Interviewer: The target is a bacterial lactoylglutathione lyase, with this sequence: MSTTETNAGPQQVATDFSLPEPKFDDQGRSIEPKYIHHVNFPTTNVDRTVEWYTKVFGLKRVMPKSNTRVVLMTKGRFDMHFTPVEEMDRMAPYHFAVEVEDWDAFLGHLDSLGIRHTRTVERPENQSKFCYIHDPDHTMIELVFHGKRPA

The starting minibinder is: NEFEEAIEDYIEIVLEESGYLEELKNVDVDNIDKLKGTKLDKKLNQLVDSFGVEIVKKVVKKLQ

A model of the two together, with the target as the first chain:
């Protein structure tokens, strides 16, 4: 097994939104992460959580063959797991962020469900916007929208 | 700034939907980071831990 040393110098962080280059090991095999497969958060009420994530994000509950204590919900590229707990141990600021396709349509969807959200914050530096919601156990969720960059 | 205002909105929503609004009216805001004993006190401490005492005080004062 071989090791690779990297020469690290000061990095320019500001304003460069170009993606980092894909990573490979000494043998040319990919060491690139693909995507976040799922996140896990606690739930104090499984049925309530399943209903909420189904209504809000269109996730579908699936039943695993093993580890049946964990609640699994899937949308293919966006999966959530939930672990039943008696009461929440932590709240914000721990959160995850969900990119939405159409900002106004998604906020209208939330309004139609009676789900409150914060005001929209615009971030001109990367042409994005975001707001916050919480799930039924007050797990913090960020909604984000990144428009296309100008040509 | 707008980020701080969004966090204020978030704290307000969480507190209003927690079911403790009547109890919130009697909270000792000046000692909000030292309260103990109730479920509301625990929630306030978690918000203070997450976002800082001053922003939570501001929102609680608004809701009282």
């Amino acid at each position: 097994m071989s090791t690779t040393e990297t020469n690290a110098g000061p990095q320019q962080v500001a304003t460069d939104f170009s993606l980092p280059e894909p990573k490979f090991d000494d043998q040319g095999r990919s060491i690139e992460p693909k995507y976040i497969h799922h996140v896990n958060f606690p739930t104090t009420n499984v049925d309530r959580t399943v209903e909420w994530y189904t209504k809000v994000f269109g996730l579908k509950r699936v039943m695993p063959k093993s580890n049946t204590r964990v609640v699994l919900m899937t949308k293919g590229r966006f999966d959530m797991h939930f672990t039943p707990v008696e009461e929440m141990d932590r709240m914000a600021p721990y959160h995850f962020a969900v990119e939405v396709e159409d900002w106004d349509a998604f906020l209208g969807h939330l309004d139609s469900l009676g789900i409150r959200h914060t005001r929209t914050v615009e971030r001109p530096e990367n042409q994005s916007k975001f707001c916050y919601i919480h799930d039924p156990d007050h797990t913090m969720i960020e909604l984000v929208f990144h428009g296309k960059r100008p040509a | 700034n707008e980020f701080e205002e969004a966090i204020e909105d978030y704290i307000e929503i969480v507190l209003e939907e927690s079911g403790y609004l009547e109890e919130l009216k009697n909270v000792d805001v000046d000692n909000i980071d030292k309260l103990k004993g109730t479920k509301l006190d625990k929630k306030l401490n978690q918000l203070v831990d997450s976002f800082g005492v001053e922003i939570v005080k501001k929102v609680v004062k608004k809701l009282q």

Designer: Every structure and binding outcome here comes from computation rather than measurement.

Interviewer: Does A6F/I13K undermine what the starting binder already does well?

Designer: Yes, it is predicted to weaken binding, so the start remains the incumbent. Binder A6 only grazes target T118, R119, V121 and Y132, while I13 rests against target R116, H117 and T118. The candidate cannot be placed reliably. Phenylalanine may crowd the interface, or lysine may repel target R116, but neither swap is isolated.

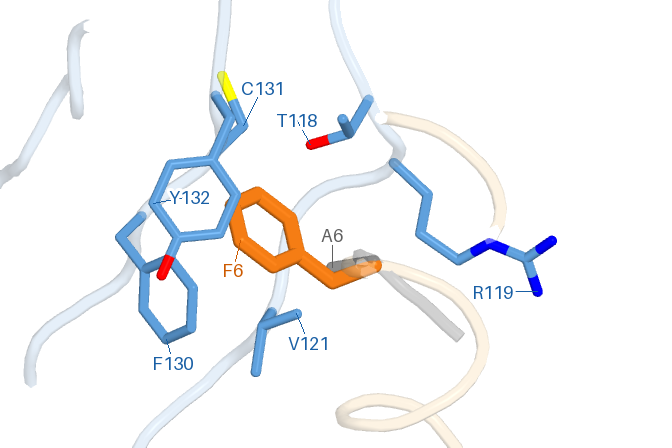
A6F is laid onto the earlier design's pose near target T118, R119, V121 and Y132, with the old side chain gray, the new one orange and target residues blue. Here and below, any dashes link polar atoms that lie close in one sampled model; the description keeps to bonds found in a majority of the models.

Interviewer: What does S50A do to affinity?

Designer: It raises predicted affinity and gives a new incumbent. Serine, in the binder's third helix, touches target A92 and hydrogen-bonds to its backbone. Alanine gives up that bond but nestles against both A92 and P93, suggesting that this target loop suits a small nonpolar side chain.

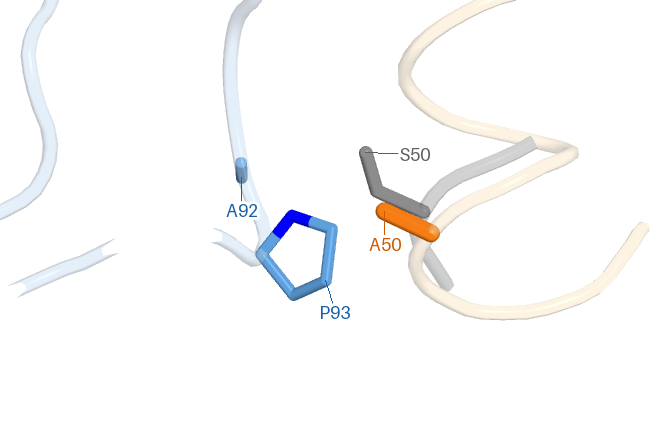
S50A is shown beside target A92 and P93.

Interviewer: Predict which way F3Y/E17D/V29A/D41A shifts affinity.

Designer: Neither way; predicted affinity is about the same, and the incumbent stays. In the first helix, tyrosine keeps phenylalanine's contact with target F130. Aspartate preserves the salt bridge to target R116 and the hydrogen bond to H134, and also lies against that histidine. Binder positions 29 and 41 make no lasting target contact before or after.

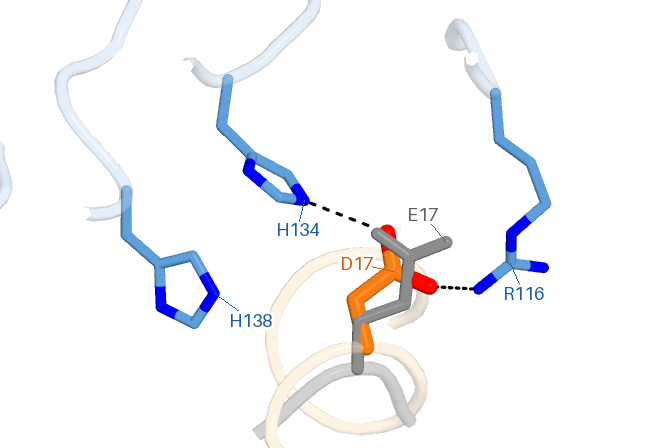
E17D is shown with target R116, H134 and H138.

Interviewer: Does F3Y alone make this a weaker binder?

Designer: Not weaker, just about equivalent in the prediction, so it is not adopted. Either ring leans on target F130, and the added hydroxyl appears to contribute little.

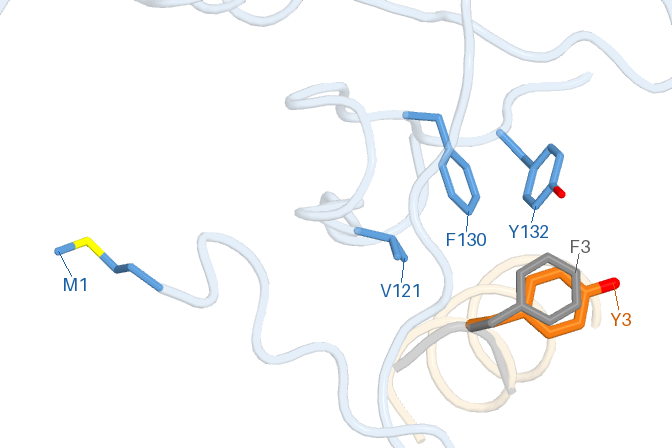
F3Y is shown near target V121, F130 and Y132.

Interviewer: Does F3L/D9S/V14L/E16K undermine the incumbent?

Designer: Yes, predicted binding is far worse, and the swaps are dropped. In the incumbent, F3 meets target F130, D9 grips target R119 by a salt bridge and a backbone hydrogen bond, E16 pairs with target R116, and V14 makes only glancing contacts. The candidate has no dependable bound arrangement. Removing acids that face arginines is a plausible cause, though the other swaps may share the blame.

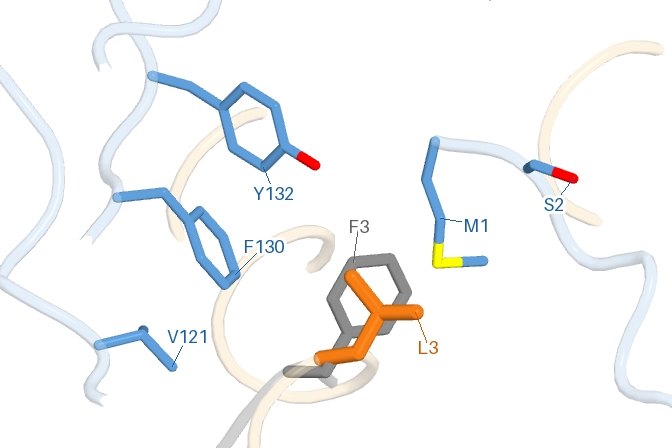
F3L is shown near target V121, F130 and Y132.

Interviewer: What happens to affinity with Q46N?

Designer: It is predicted to rise, and this candidate becomes the incumbent. Glutamine, in the third helix, simply rests on target M91. Asparagine hydrogen-bonds to the backbone of target M91 and A92 while touching R90 and A92. Being one carbon shorter probably puts its amide where the loop's backbone can meet it.

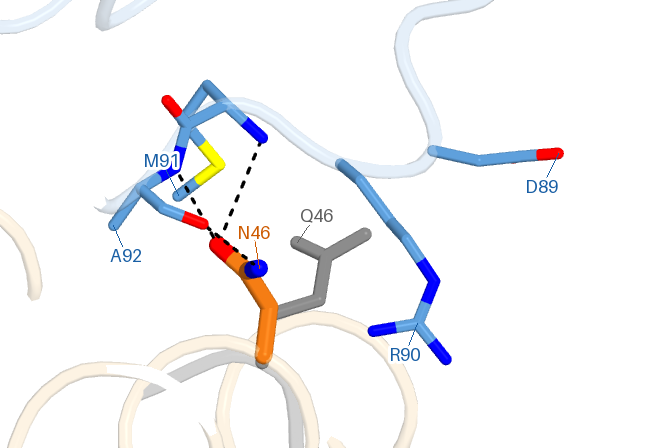
Q46N is shown with target D89, R90, M91 and A92.

Interviewer: In which direction does I13L move affinity?

Designer: Downward, by prediction, so isoleucine stays. It spans target R116, H117 and T118, whereas leucine reaches only R116. Binder E5 also loses its contacts with target R119, and binder D9 its hydrogen bond to that residue's backbone. The two side chains are equal in size, so the branching pattern likely matters for seating the first helix.

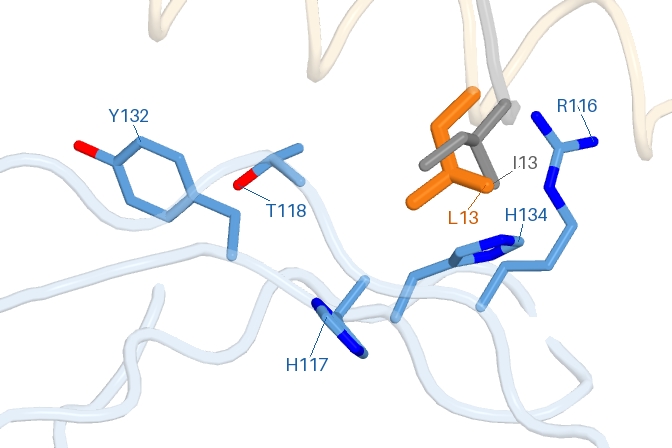
I13L is shown beside target R116, H117 and T118.

Interviewer: Is the binder weaker with F3Y/K43F?

Designer: It is predicted to be stronger, in fact, and both swaps carry forward. Lysine's hydrogen bond to target H138 gives way to a phenyl ring lying against M91 and H138. Binder Y3 touches target Y132 as well as F130, and binder K42 gains contact with target D89. Since F3Y alone is neutral in an earlier background, nonpolar packing at position 43 is the likelier source of the gain.

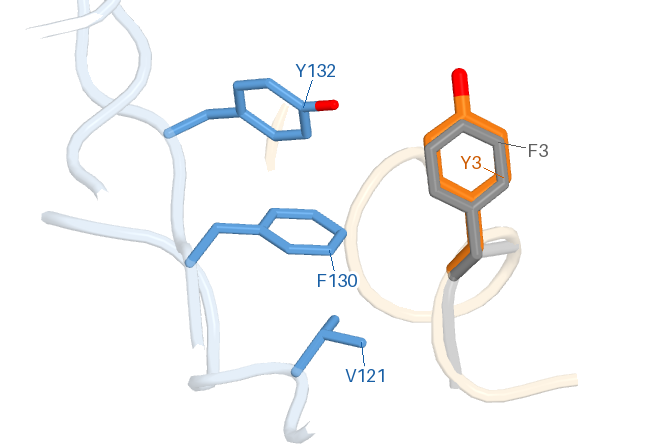
F3Y is shown with target V121, F130 and Y132.

Interviewer: Does E17N/N46S undercut what the incumbent does well?

Designer: Yes, modelled binding weakens, and neither swap is kept. Uncharged N17 retains the hydrogen bond to target H134 but loses the salt bridge to R116. Binder S46 bonds to the backbone of target M91 but no longer A92, and binder K42 lets go of target D89. Losses on either helix could account for the decline.

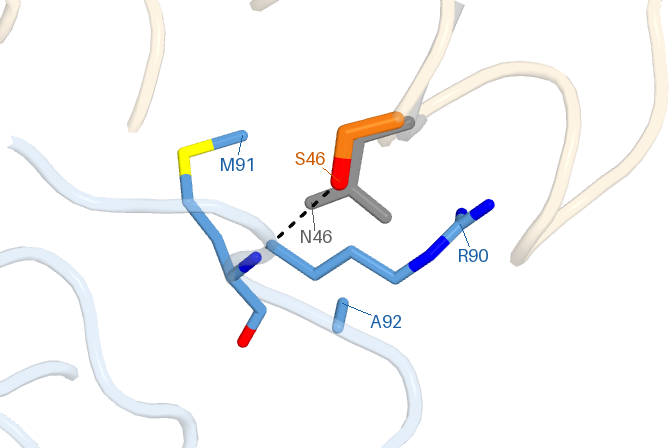
N46S is shown beside target R90, M91 and A92.

Interviewer: What does Y3F/I13M/V14L/N46Q do to affinity?

Designer: It sharply reduces predicted affinity, so the incumbent stands. Binder M13 adds contact with target I133, and L14 with target H138, but the ring at position 3 loses its hold. Glutamine at 46 bonds to the backbone of target M88 and D89 instead of M91 and A92, and binder D9 loses its backbone bond to target R119. The longer side chains may gain local contact while displacing more useful anchors.

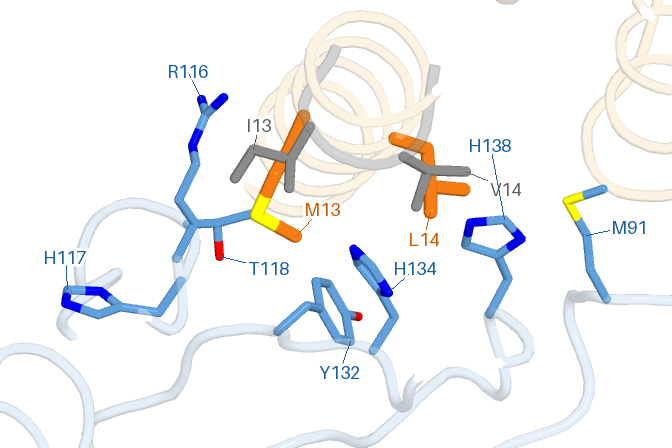
I13M and V14L are shown with target R116, H117, T118, H134 and H138.

Interviewer: Predict the shift in affinity for A6V/S18T/N46Q/A50T.

Designer: Steeply downward in the prediction, and the candidate is set aside. Binder V6 sits more firmly than alanine on target T118, V121 and Y132, while both threonines keep their predecessors' contacts. Binder Q46 trades the backbone bonds to target M91 and A92 for bonding to D89. Binder K42 loses target D89, and binder F51 leaves target M140. The third helix seems less well seated, though no single swap can be blamed.

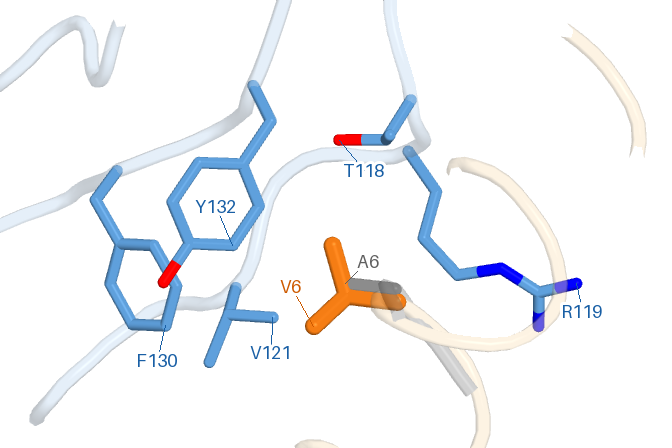
A6V is shown near target T118, V121 and Y132.

Interviewer: Does E5K/E17D/S18A/L47F leave a weaker binder?

Designer: No, a stronger one is predicted, and it becomes the incumbent. Binder A18 settles against target H138, which serine only brushes, and F47 reaches target A92, whereas leucine has no stable contact. Binder D17 keeps the links to target R116 and H134. Binder K42 exchanges its salt bridge with target D89 for a backbone bond to target M88. The new packing may outweigh the apparent cost of K5, which replaces a salt bridge to target R119 with a nearby like charge.

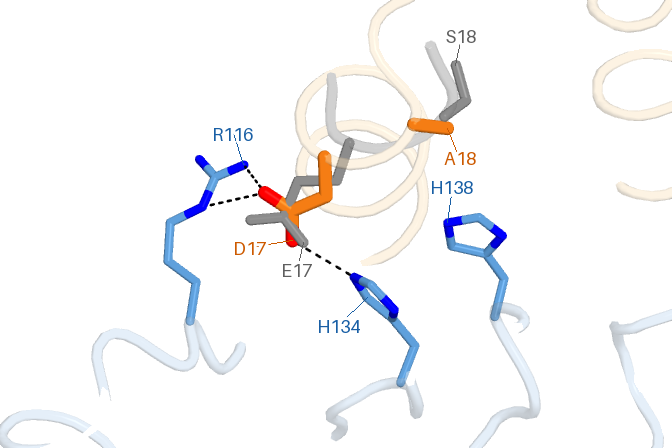
E17D and S18A are shown with target R116, H134 and H138.

Interviewer: Does Y3F/Y10N/A18V/A50I undermine the incumbent's hold?

Designer: Yes, severely according to the prediction, so nothing carries forward. Binder Y10 normally lies across target T118, Y132, H134 and M140, a surface that asparagine is probably too small and polar to cover. Valine and isoleucine may also crowd the alanines' sites at target H138 and at A92 and P93, while position 3 keeps a ring for target F130. With no trustworthy placement of the candidate, these remain guesses.

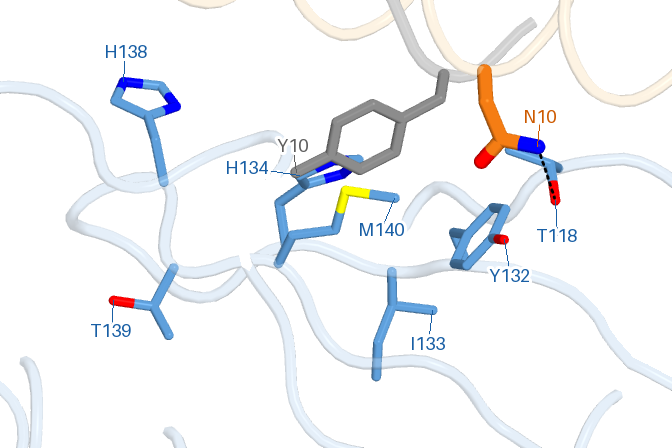
Y10N is shown near target T118, Y132, H134 and M140.

Interviewer: How does A6M affect affinity?

Designer: It leaves predicted affinity about where it is, so alanine stays. Methionine turns faint contacts into packing against target T118, R119, V121, F130 and Y132, while binder E2 leaves target V121 to pair with R119. The contacts do not explain why this brings no gain.

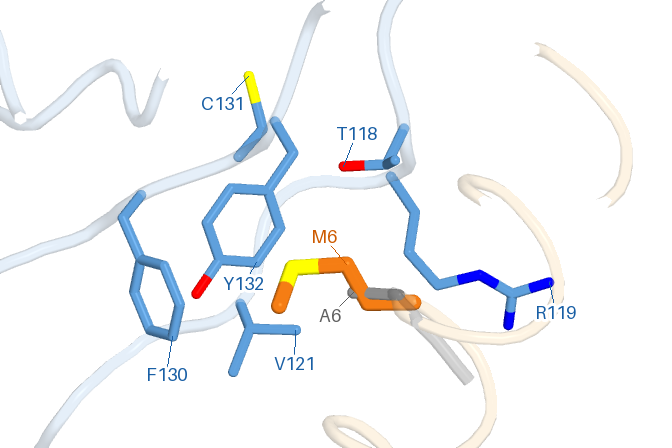
A6M is shown with target T118, R119, V121, F130 and Y132.

Interviewer: Which way does E16T push affinity?

Designer: Neither way appreciably, as computed, and the incumbent remains. Glutamate lies along target R116 and forms a salt bridge, whereas threonine hardly reaches it. Binder K42 also loses its pairing with target E87. The bridge from position 16 may be dispensable because binder D17 pairs with the same arginine.

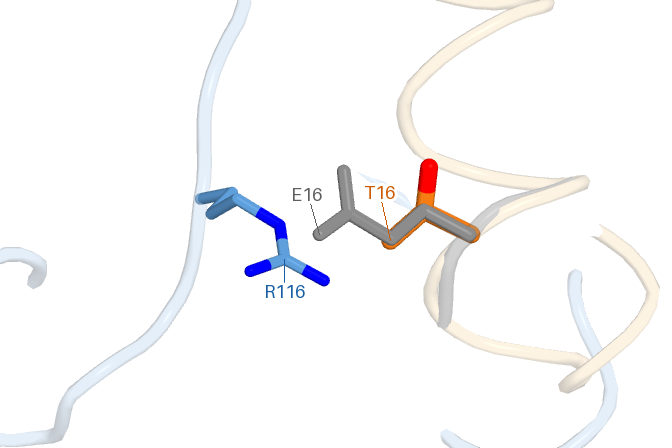
E16T is shown beside target R116.

Interviewer: Does E16V/F43K/N46Q/V48I make the binder weaker?

Designer: Yes, it is expected to be weaker, and the swaps are discarded. Binder K43 hydrogen-bonds to target H138 but lacks the ring's packing on that residue and M91. Binder Q46 bonds to the backbone of target D89 instead of M91 and A92. Valine at 16 touches target R116 without a salt bridge, and position 48 still makes no consistent contact. Given the earlier candidates, positions 43 and 46 are the likeliest causes.

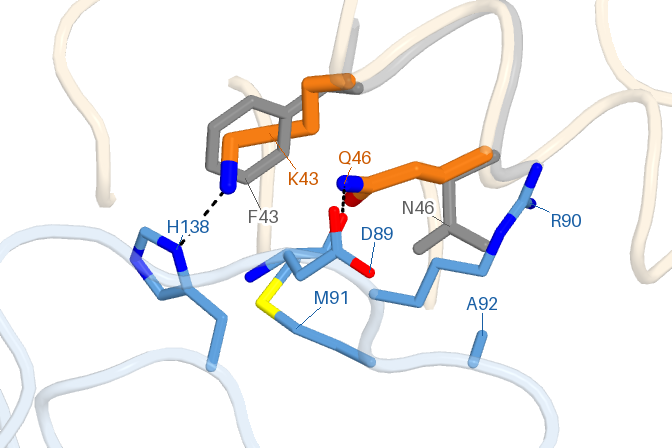
N46Q and F43K are shown with target D89, R90, M91, A92 and H138.

Interviewer: Which design is best overall?

Designer: The incumbent carrying F3Y/E5K/E17D/S18A/K43F/Q46N/L47F/S50A, which is predicted to bind far better than the start, with a confidently modelled interface. Its sequence is: NEYEKAIEDYIEIVLEDAGYLEELKNVDVDNIDKLKGTKLDKFLNNFVDAFGVEIVKKVVKKLQ

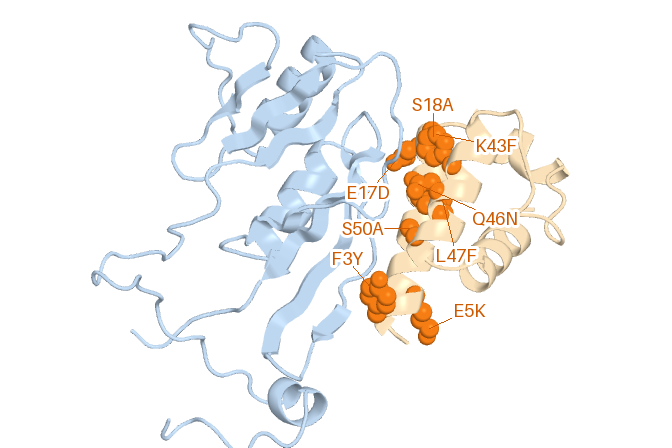
The final complex is shown with the target pale blue, the binder pale orange and the side chains that differ from the start as orange spheres.

Interviewer: What does this target want from a binder?

Designer: Along the first helix, the predictions favor a ring at position 3 for target F130, tyrosine at 10 for target Y132, H134 and M140, and isoleucine at 13 for target R116 through T118. They also favor keeping acids at 9 and 17, opposite target R119 and R116. Binder positions 6 and 16 allow some variation.

Along the third helix, they favor asparagine at 46 for the backbone of target M91 and A92, alanine at 50 for target A92 and P93, and probably phenylalanine at 43 for target M91 and H138. Binder A18 and F47 add packing, but are supported only as part of a group.

The predictions argue against leucine at 13 and glutamine at 46. Less certainly, because those swaps come in combinations, they discourage removing the acids at 9 and 17, shrinking position 10 or putting branched side chains at 50.